The target was a MaoC-like domain-containing protein from Actinomycetota, and the sequence used may be a single domain of it. Its site combined helical segments, a short stretch of strand and several loops. The binder was a nanobody of 123 residues.

Target sequence: MQVELKVTPDKYLPHRYAGASGDFNPIHIDKEFAEQVGLPSNILHGLYSMAQVARACTTAAGGDPRSLRRLSVQFRGMGLPEQEIVVTGADTGERDGRTVLGLEAAQGDNKIIKNAEAELTSAP

Starting nanobody: QVQLVESGGGMVQPGGSLRLSCAASGFTFDDYNMHWVRRAPGKGPEWVSTIFYDGSQKYYADSVKGRFTISRDNAKNTLYLQMNSLKPEDTALYYCAKALPGDFIPLGNKDYWGQGTQVTVSS

Here is the predicted structure of the unmutated complex.
Amino acid sequence: MQVELKVTPDKYLPHRYAGASGDFNPIHIDKEFAEQVGLPSNILHGLYSMAQVARACTTAAGGDPRSLRRLSVQFRGMGLPEQEIVVTGADTGERDGRTVLGLEAAQGDNKIIKNAEAELTSAP
Amino acid sequence: QVQLVESGGGMVQPGGSLRLSCAASGFTFDDYNMHWVRRAPGKGPEWVSTIFYDGSQKYYADSVKGRFTISRDNAKNTLYLQMNSLKPEDTALYYCAKALPGDFIPLGNKDYWGQGTQVTVSS
Repeated sequence: MQVELKVTPDKYLPHRYAGASGDFNPIHIDKEFAEQVGLPSNILHGLYSMAQVARACTTAAGGDPRSLRRLSVQFRGMGLPEQEIVVTGADTGERDGRTVLGLEAAQGDNKIIKNAEAELTSAP
Repeated sequence: QVQLVESGGGMVQPGGSLRLSCAASGFTFDDYNMHWVRRAPGKGPEWVSTIFYDGSQKYYADSVKGRFTISRDNAKNTLYLQMNSLKPEDTALYYCAKALPGDFIPLGNKDYWGQGTQVTVSS
């Protein structure tokens, strides 16, 4: 099983995600502030990037979000708006009757999420 | 429950040194990047430094670069800030902070800060 999801968050995705999540840290929504504190630009919320990994898993499992029983990730890089996120993954085996996926998420050479692991229930 | 308890502040002369500590509990310390922020009298919060969860990367505000060193001891759940060559403009309440997962600078309304330790640099 091969998993791939591509998404390009637009310039204002972080502002919409801030509204939805309640996380208004200025590093996500105020580009000038983020640059003043040493970041390359405003950055994506880490949990937004993790949600793309989750969506890739549930899409691969047929679209039922309840099929995703466990997701573990390592946050390793800063995500940027207006750059394509590519989630890639493959099955790595089985654990207690669940399919195990290994995944990562990247923007080019920037690995924003590494060593992601998902456990999926089989469809009946 | 998340707890961050800062210590090691005090009064020091310009050019002096202090070492701040932060004892962390209530979360898996080595899963999180850790940060120092400060608030000078009459000013808003200022990010000072960040260290990655494993200590592999360290970031500093330009105003402190070369003078301050962030470190962590994951076995003791403790964050440190070594402050050398202190200046009067470093006078502030210094906070240890934990950002949300995947965030790198904890200046948001959902980030967690301790109670702070006062650093006063004066003659």

On the target, the site took in polar Asp23 and Asn25, a largely hydrophobic group including Ile27, Leu39, Ile43 and Leu47, and the run from Val73 to Met78, where a strand gives way to a loop. Every binding verdict here comes from a predicted interface, so structures and outcomes alike were computed, not measured.

Each candidate was compared with the best design at that point, the parent sequence. The starting nanobody could not be placed on the target with confidence.

## Candidate 1: L107R

For the L107R variant, the predicted binding affinity declined. The change replaced a hydrophobic leucine in the binder's CDR3 with a long, positively charged side chain. Neither version had a reliable pose, so no contact could explain the decline.

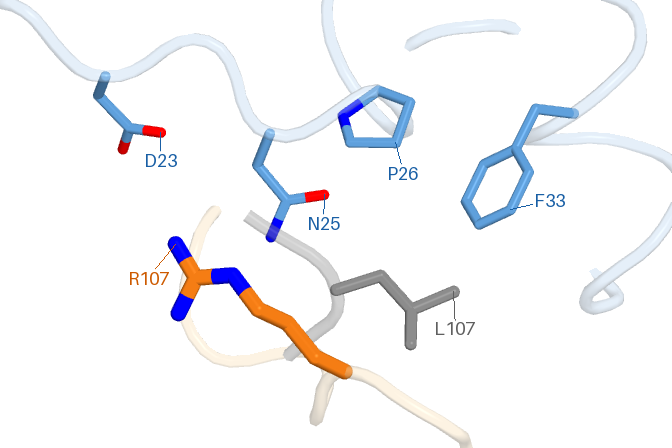
L107R near target Asp23, Asn25, Pro26 and Phe33, with the old side chain gray, the new one orange and target residues blue. Dashes in these pictures mark polar contacts in a single prediction; the text counts only contacts that most of the models share.

## Candidate 2: D103S

Computed binding strength for the D103S variant seemed lower than for the parent sequence. Serine kept this CDR3 position small and polar but removed its negative charge. With the placement still uncertain, the loss could not be tied to a particular target residue.

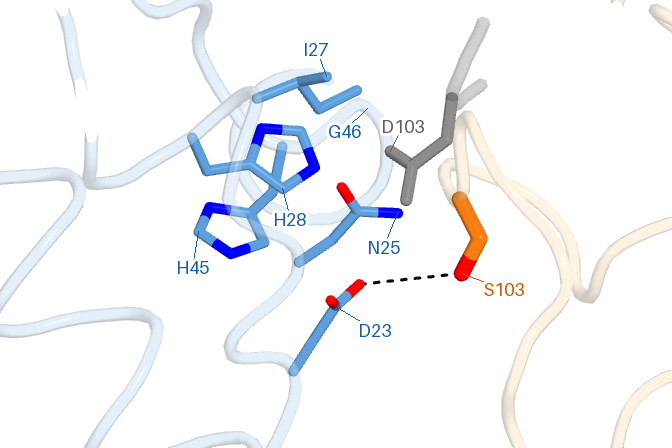
D103S with target Asp23, Asn25, Ile27, His28, His45 and Gly46.

## Candidate 3: F52G+D111A

In the F52G+D111A variant, the modelled association with the target was weaker than in the parent sequence. The binder gave up an aromatic ring in CDR2 and a carboxylate in CDR3. There were no dependable contacts to interpret, and the two effects could not be separated.

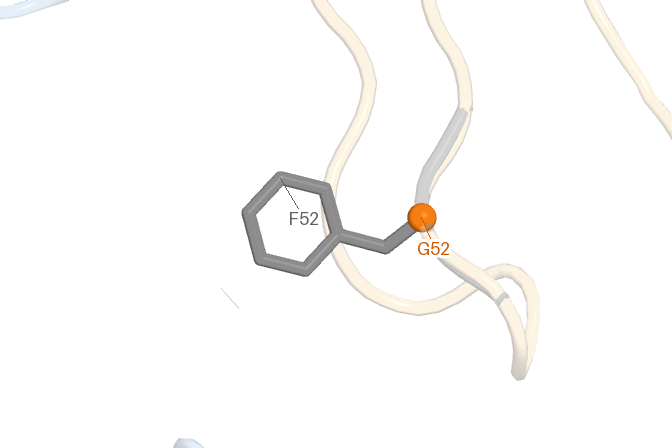
F52G, with the old binder laid onto the new pose and no target residue close enough to draw.

## Candidate 4: G102E

Given G102E, binding was expected to improve. With glycine at this CDR3 position the binder had no settled placement, whereas Glu102 lay against target Gly46, Leu47 and Phe75. The added side chain probably filled space between helix and strand, and replacing glycine may also have stiffened the loop. G102E was carried forward.

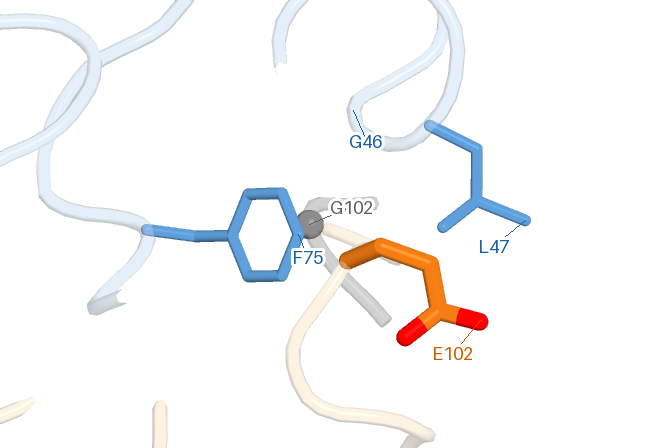
G102E with target Gly46, Leu47 and Phe75.

## Candidate 5: F104L

For the F104L variant, the predicted affinity fell. The binder's Phe104, in CDR3, had rested against target Ile43, Gly77 and Met78, and with leucine the pose became uncertain. Leucine is also hydrophobic, which suggested that shape mattered: a flat ring can lie closely over a glycine backbone in a way that a branched chain cannot.

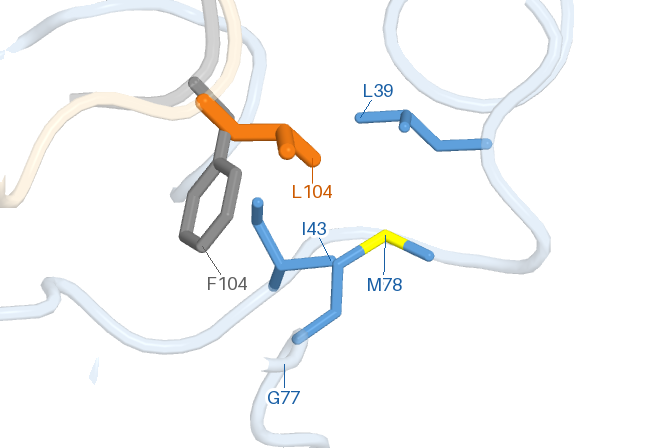
F104L with target Leu39, Ile43, Gly77 and Met78.

## Candidate 6: P101S

Modelled binding strength for the P101S variant seemed lower than for the parent sequence. Pro101 in CDR3 had touched target Phe75, while the serine version could not be placed reliably. A small polar side chain may have offered that residue too little surface.

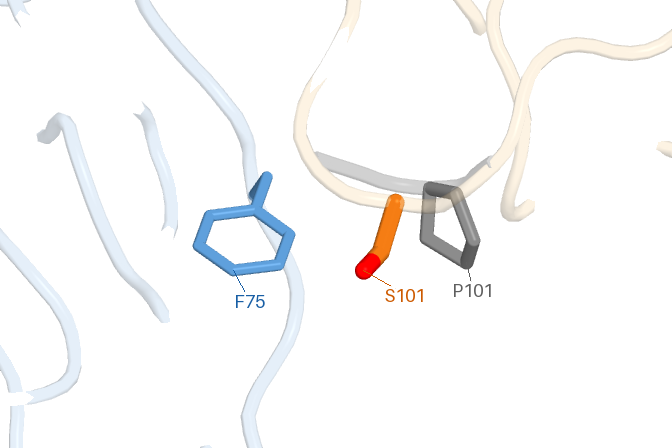
P101S beside target Phe75.

## Candidate 7: L107R

In the L107R variant, now made alongside Glu102, predicted binding was about as strong as in the parent sequence. The binder's Leu107 had leaned on target Pro26, whereas Arg107 reached target Asp23 and formed a salt bridge. Elsewhere, binder Pro101 lost its contact with target Phe75. The new charge pair may simply have offset the lost packing, and leucine was retained.

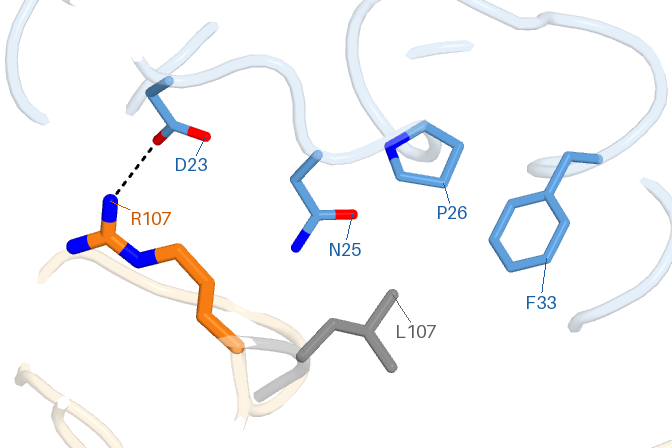
L107R with target Asp23, Asn25, Pro26 and Phe33.

## Candidate 8: P101Q+F104Y

Given P101Q+F104Y, the model expected improved binding. Gln101 lay against target Phe75, as proline had. Tyr104 kept the ring's contacts with target Ile43, Gly77 and Met78, added Gly46, and formed a hydrogen bond to the backbone of Gly77. That bond was an attractive explanation, although this candidate alone could not divide the credit. Both changes joined Glu102 in the parent sequence.

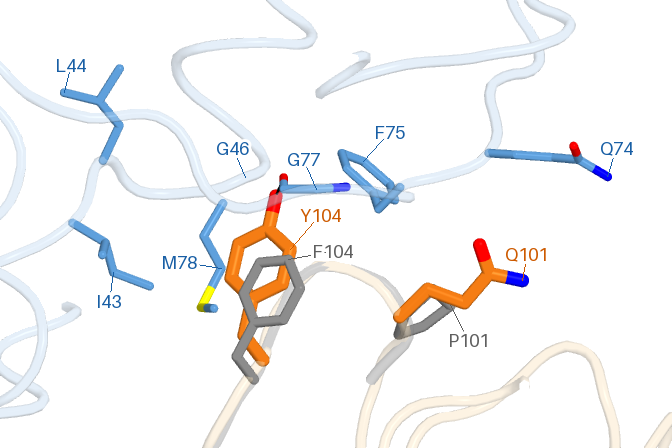
P101Q+F104Y with target Ile43, Gly46, Phe75, Gly77 and Met78.

## Candidate 9: Y104W+L107H

For the Y104W+L107H variant, the computed affinity declined sharply. Tyr104 had been hydrogen bonded to target Gly77, and Leu107 had by now settled against target Asn25, Pro26 and Phe33. No trustworthy pose remained. Tryptophan may have been too bulky, or histidine too polar for the proline and phenylalanine surface, or both.

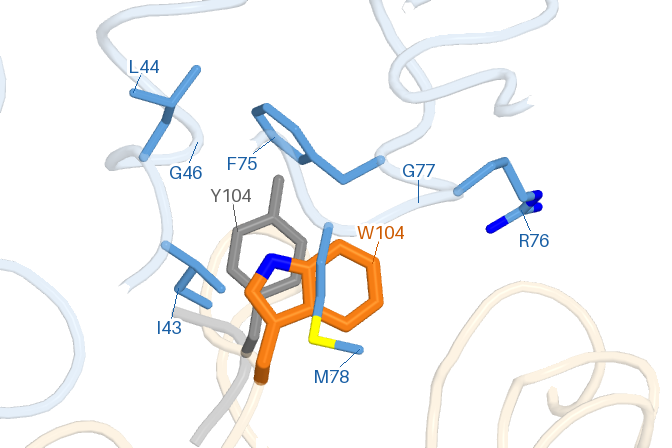
Y104W with target Ile43, Gly46, Phe75, Gly77 and Met78.

## Candidate 10: Y53Q+I105V

Predicted binding strength for the Y53Q+I105V variant seemed far lower than for the parent sequence. Tyr53 in CDR2 had lain against target Arg76. Ile105 in CDR3 had met target Ile27 and Leu39 while its backbone hydrogen bonded to target Asn25. The variant had no clear placement. Losing the ring beside the arginine, or shortening the hydrophobic side chain, could each have contributed.

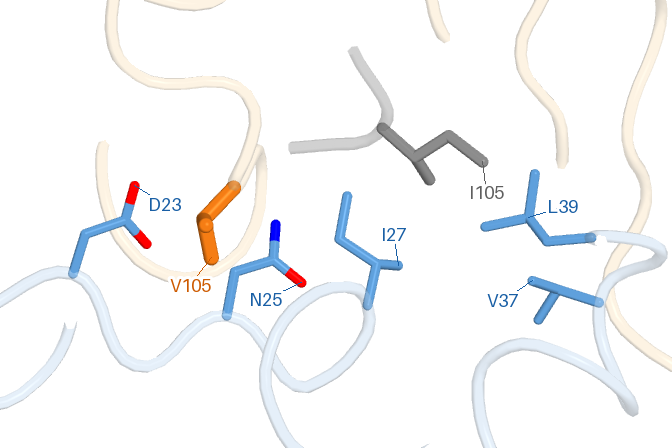
I105V, laid onto the earlier design's pose, with target Asp23, Asn25, Ile27, Val37 and Leu39.

## Candidate 11: Y53F+Y104E

In the Y53F+Y104E variant, the modelled hold on the target was much weaker than in the parent sequence, and the pose was no longer defined. Phe53 still offered a ring for target Arg76, but Glu104 put a charge where an aromatic ring had met target Ile43 and Met78. That made Y104E the likelier cause on chemical grounds, though it was not tested alone.

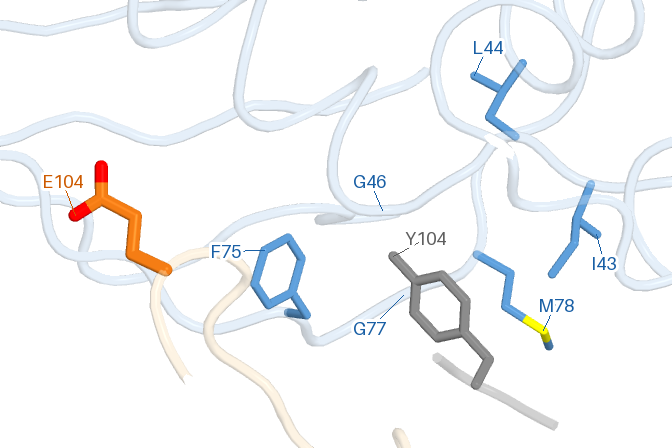
Y104E, laid onto the earlier design's pose, with target Ile43, Gly46, Phe75, Gly77 and Met78.

## Candidate 12: E102L

Given E102L, binding was expected to be greatly diminished. Glu102 had fitted against target Gly46, Leu47 and Phe75, yet leucine gave no reliable pose despite those nonpolar neighbors. Filling the space was apparently not enough. The carboxylate may have suited the backbone amides near the start of the target's helix, although no such hydrogen bond was identified.

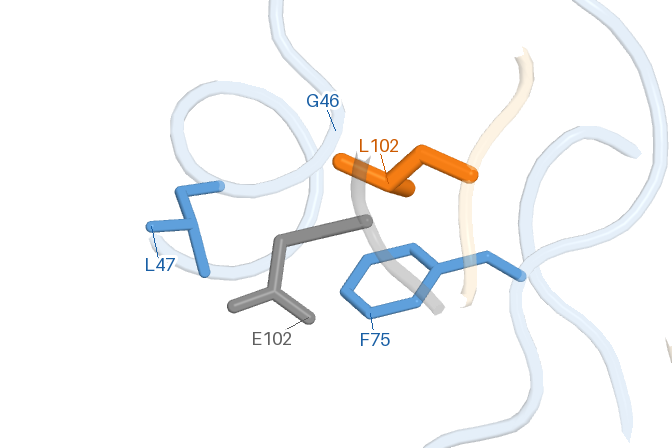
E102L with target Gly46, Leu47 and Phe75.

## Candidate 13: F52Y

For the F52Y variant, the predicted affinity dropped steeply. Phe52 in CDR2 had sat against target Met78, a common pairing of aromatic ring and sulfur-bearing side chain. Adding only a hydroxyl left the binder without a convincing placement, perhaps because that group had no room or was buried without a partner.

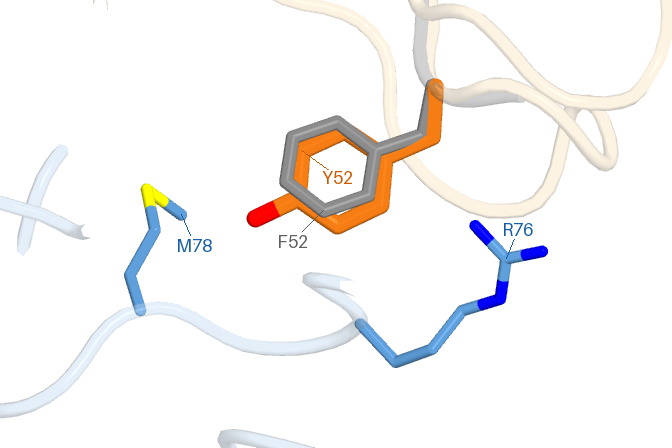
F52Y, laid onto the earlier design's pose, with target Arg76 and Met78.

## Candidate 14: Q101P+E102G

Computed binding strength for the Q101P+E102G variant seemed far below that of the parent sequence. Both binder residues had touched target Phe75, with Glu102 also reaching Gly46 and Leu47, and restoring the originals made the pose uncertain. This candidate was the starting nanobody plus F104Y, so the tyrosine alone appeared unable to establish the interface.

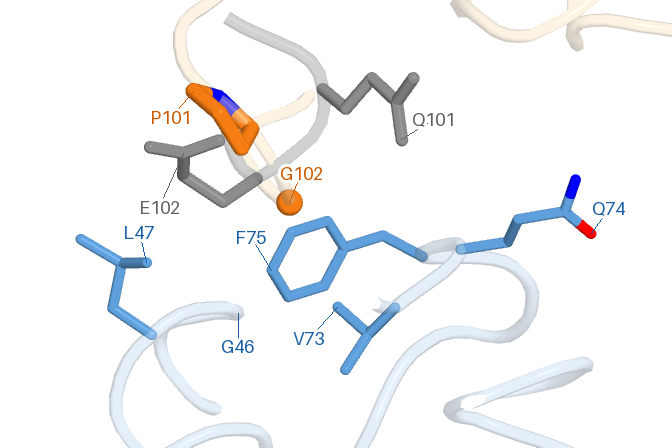
Q101P+E102G with target Gly46, Leu47, Val73, Gln74 and Phe75.

## Candidate 15: Q101M+Y104L

In the Q101M+Y104L variant, predicted binding was much weaker than in the parent sequence, and no contacts could be assigned with confidence. Methionine removed the amide beside target Phe75, while leucine removed the ring and hydroxyl that had engaged target Gly77. The result echoed F104L, though Q101M may have shared the blame.

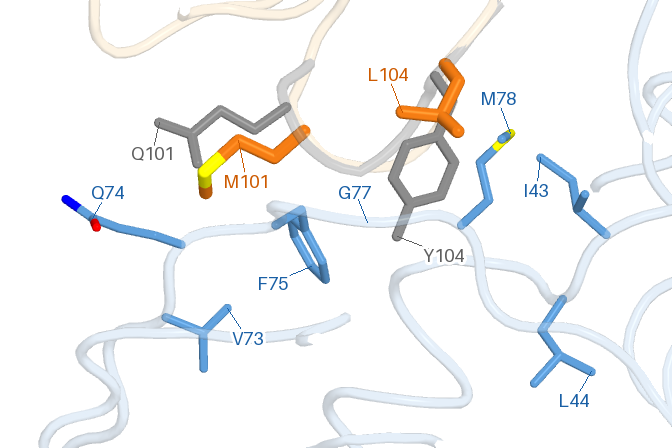
Q101M+Y104L with target Ile43, Gln74, Phe75, Gly77 and Met78.

## Candidate 16: E102G

Given E102G, the model expected severely diminished binding. Without the side chain that had met target Gly46, Leu47 and Phe75, the binder lost its defined pose even with Gln101 and Tyr104 present. Together with E102L, this suggested that the position needed glutamate's particular reach and polarity.

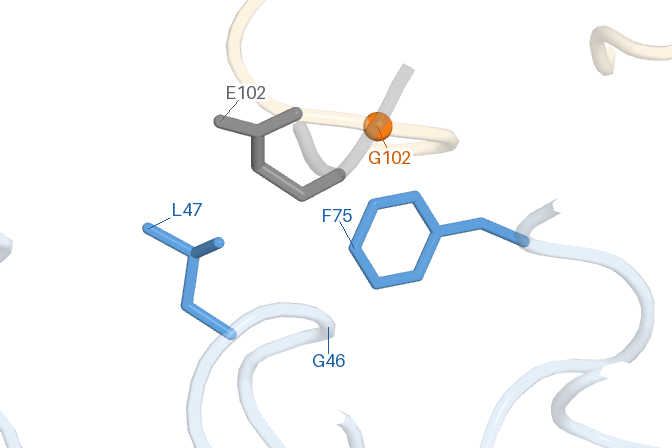
E102G with target Gly46, Leu47 and Phe75.

## Candidate 17: K110Y

For the K110Y variant, the predicted binding affinity improved. Neither lysine nor tyrosine at this CDR3 position made a lasting contact with the target, so direct interactions did not explain the gain. Tyrosine may have supported the loop's conformation. In keeping with that idea, binder Gln101 now hydrogen bonded to the backbone of target Phe75, which Tyr104 also touched. K110Y was carried forward.

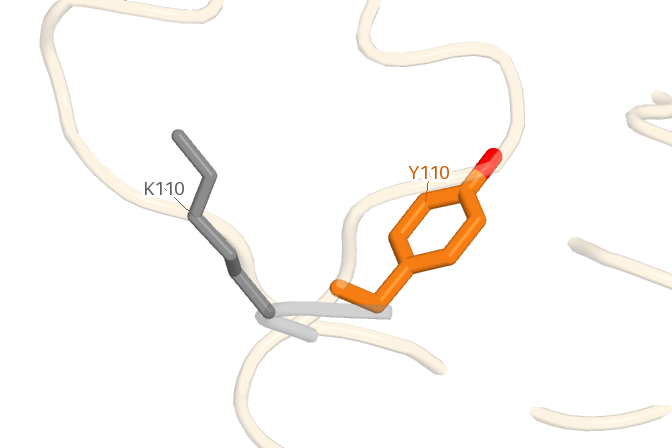
K110Y, with the old binder laid onto the new pose and no target residue near enough to draw.

## Candidate 18: Y104F

Modelled binding strength for the Y104F variant seemed far lower than for the parent sequence. Phe104 still rested on target Ile43, Gly77 and Met78, but the hydrogen bond to Gly77 and the contacts with Gly46 and Phe75 were gone. Binder Gln101 also lost both its packing and its hydrogen bond with target Phe75. This change isolated the hydroxyl, which appeared to anchor the ring and help seat the neighboring loop. Tyrosine stayed.

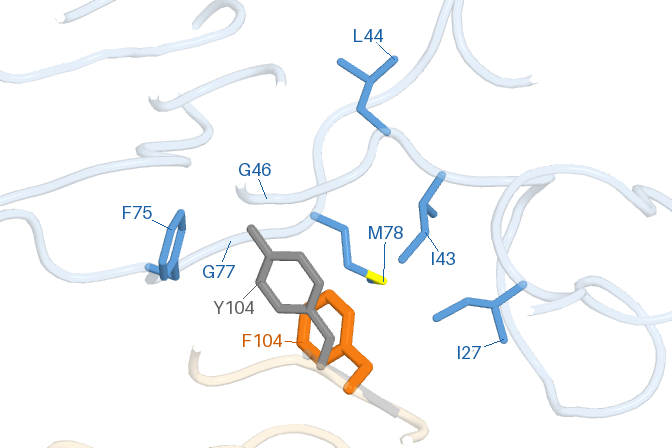
Y104F with target Ile43, Gly46, Phe75, Gly77 and Met78.

## The final design

The best design was candidate 17, carrying P101Q+G102E+F104Y+K110Y. It was predicted to bind far better than the starting nanobody, with a confidently modelled interface.

Final sequence: QVQLVESGGGMVQPGGSLRLSCAASGFTFDDYNMHWVRRAPGKGPEWVSTIFYDGSQKYYADSVKGRFTISRDNAKNTLYLQMNSLKPEDTALYYCAKALQEDYIPLGNYDYWGQGTQVTVSS

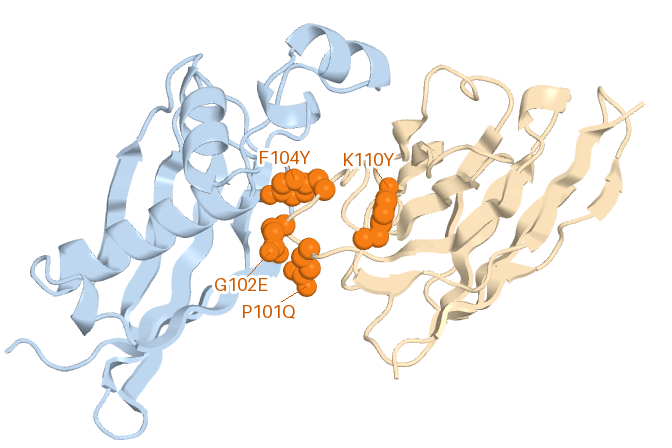
The whole final complex, with the target pale blue, the binder pale orange and the side chains that differ from the start as orange spheres.

## What the target wanted

The predictions favored a CDR3 that carried the interface from position 101 to 107. The clearest preferences were glutamate at 102, against target Gly46, Leu47 and Phe75, and tyrosine at 104, combining ring packing with a hydrogen bond to the target's Gly77 backbone. Glutamine at 101 engaged the backbone of target Phe75. Binder Ile105 and Pro106 made backbone hydrogen bonds to target Asn25, while hydrophobic side chains at 105 and 107 covered target Pro26, Ile27, Phe33 and Leu39. Tyrosine was preferred to lysine at 110, probably for an indirect reason.

Around that core, binder Phe52 and Tyr59 met target Met78, and binder Tyr53 and Asp31 held target Arg76, the aspartate through a salt bridge. From the framework, Trp47 touched target Val37, and Asp62 and Lys65 hydrogen bonded to target Gln36. Of these outer positions, only 52 and 53 were varied.

The predictions argued against glycine or leucine at binder position 102, loss of the hydroxyl or ring at 104, an added hydroxyl at 52, and serine at 101. Tryptophan and glutamate at 104 also fared badly, though only paired changes tested them. Courting target Asp23 brought no predicted gain: the Arg107 salt bridge left binding about level, and removing the nearby like charge of binder Asp103 was unfavorable, although that was tried only before a pose had emerged. Overall, the models favored a close fit with polar groups positioned to meet the target's backbone.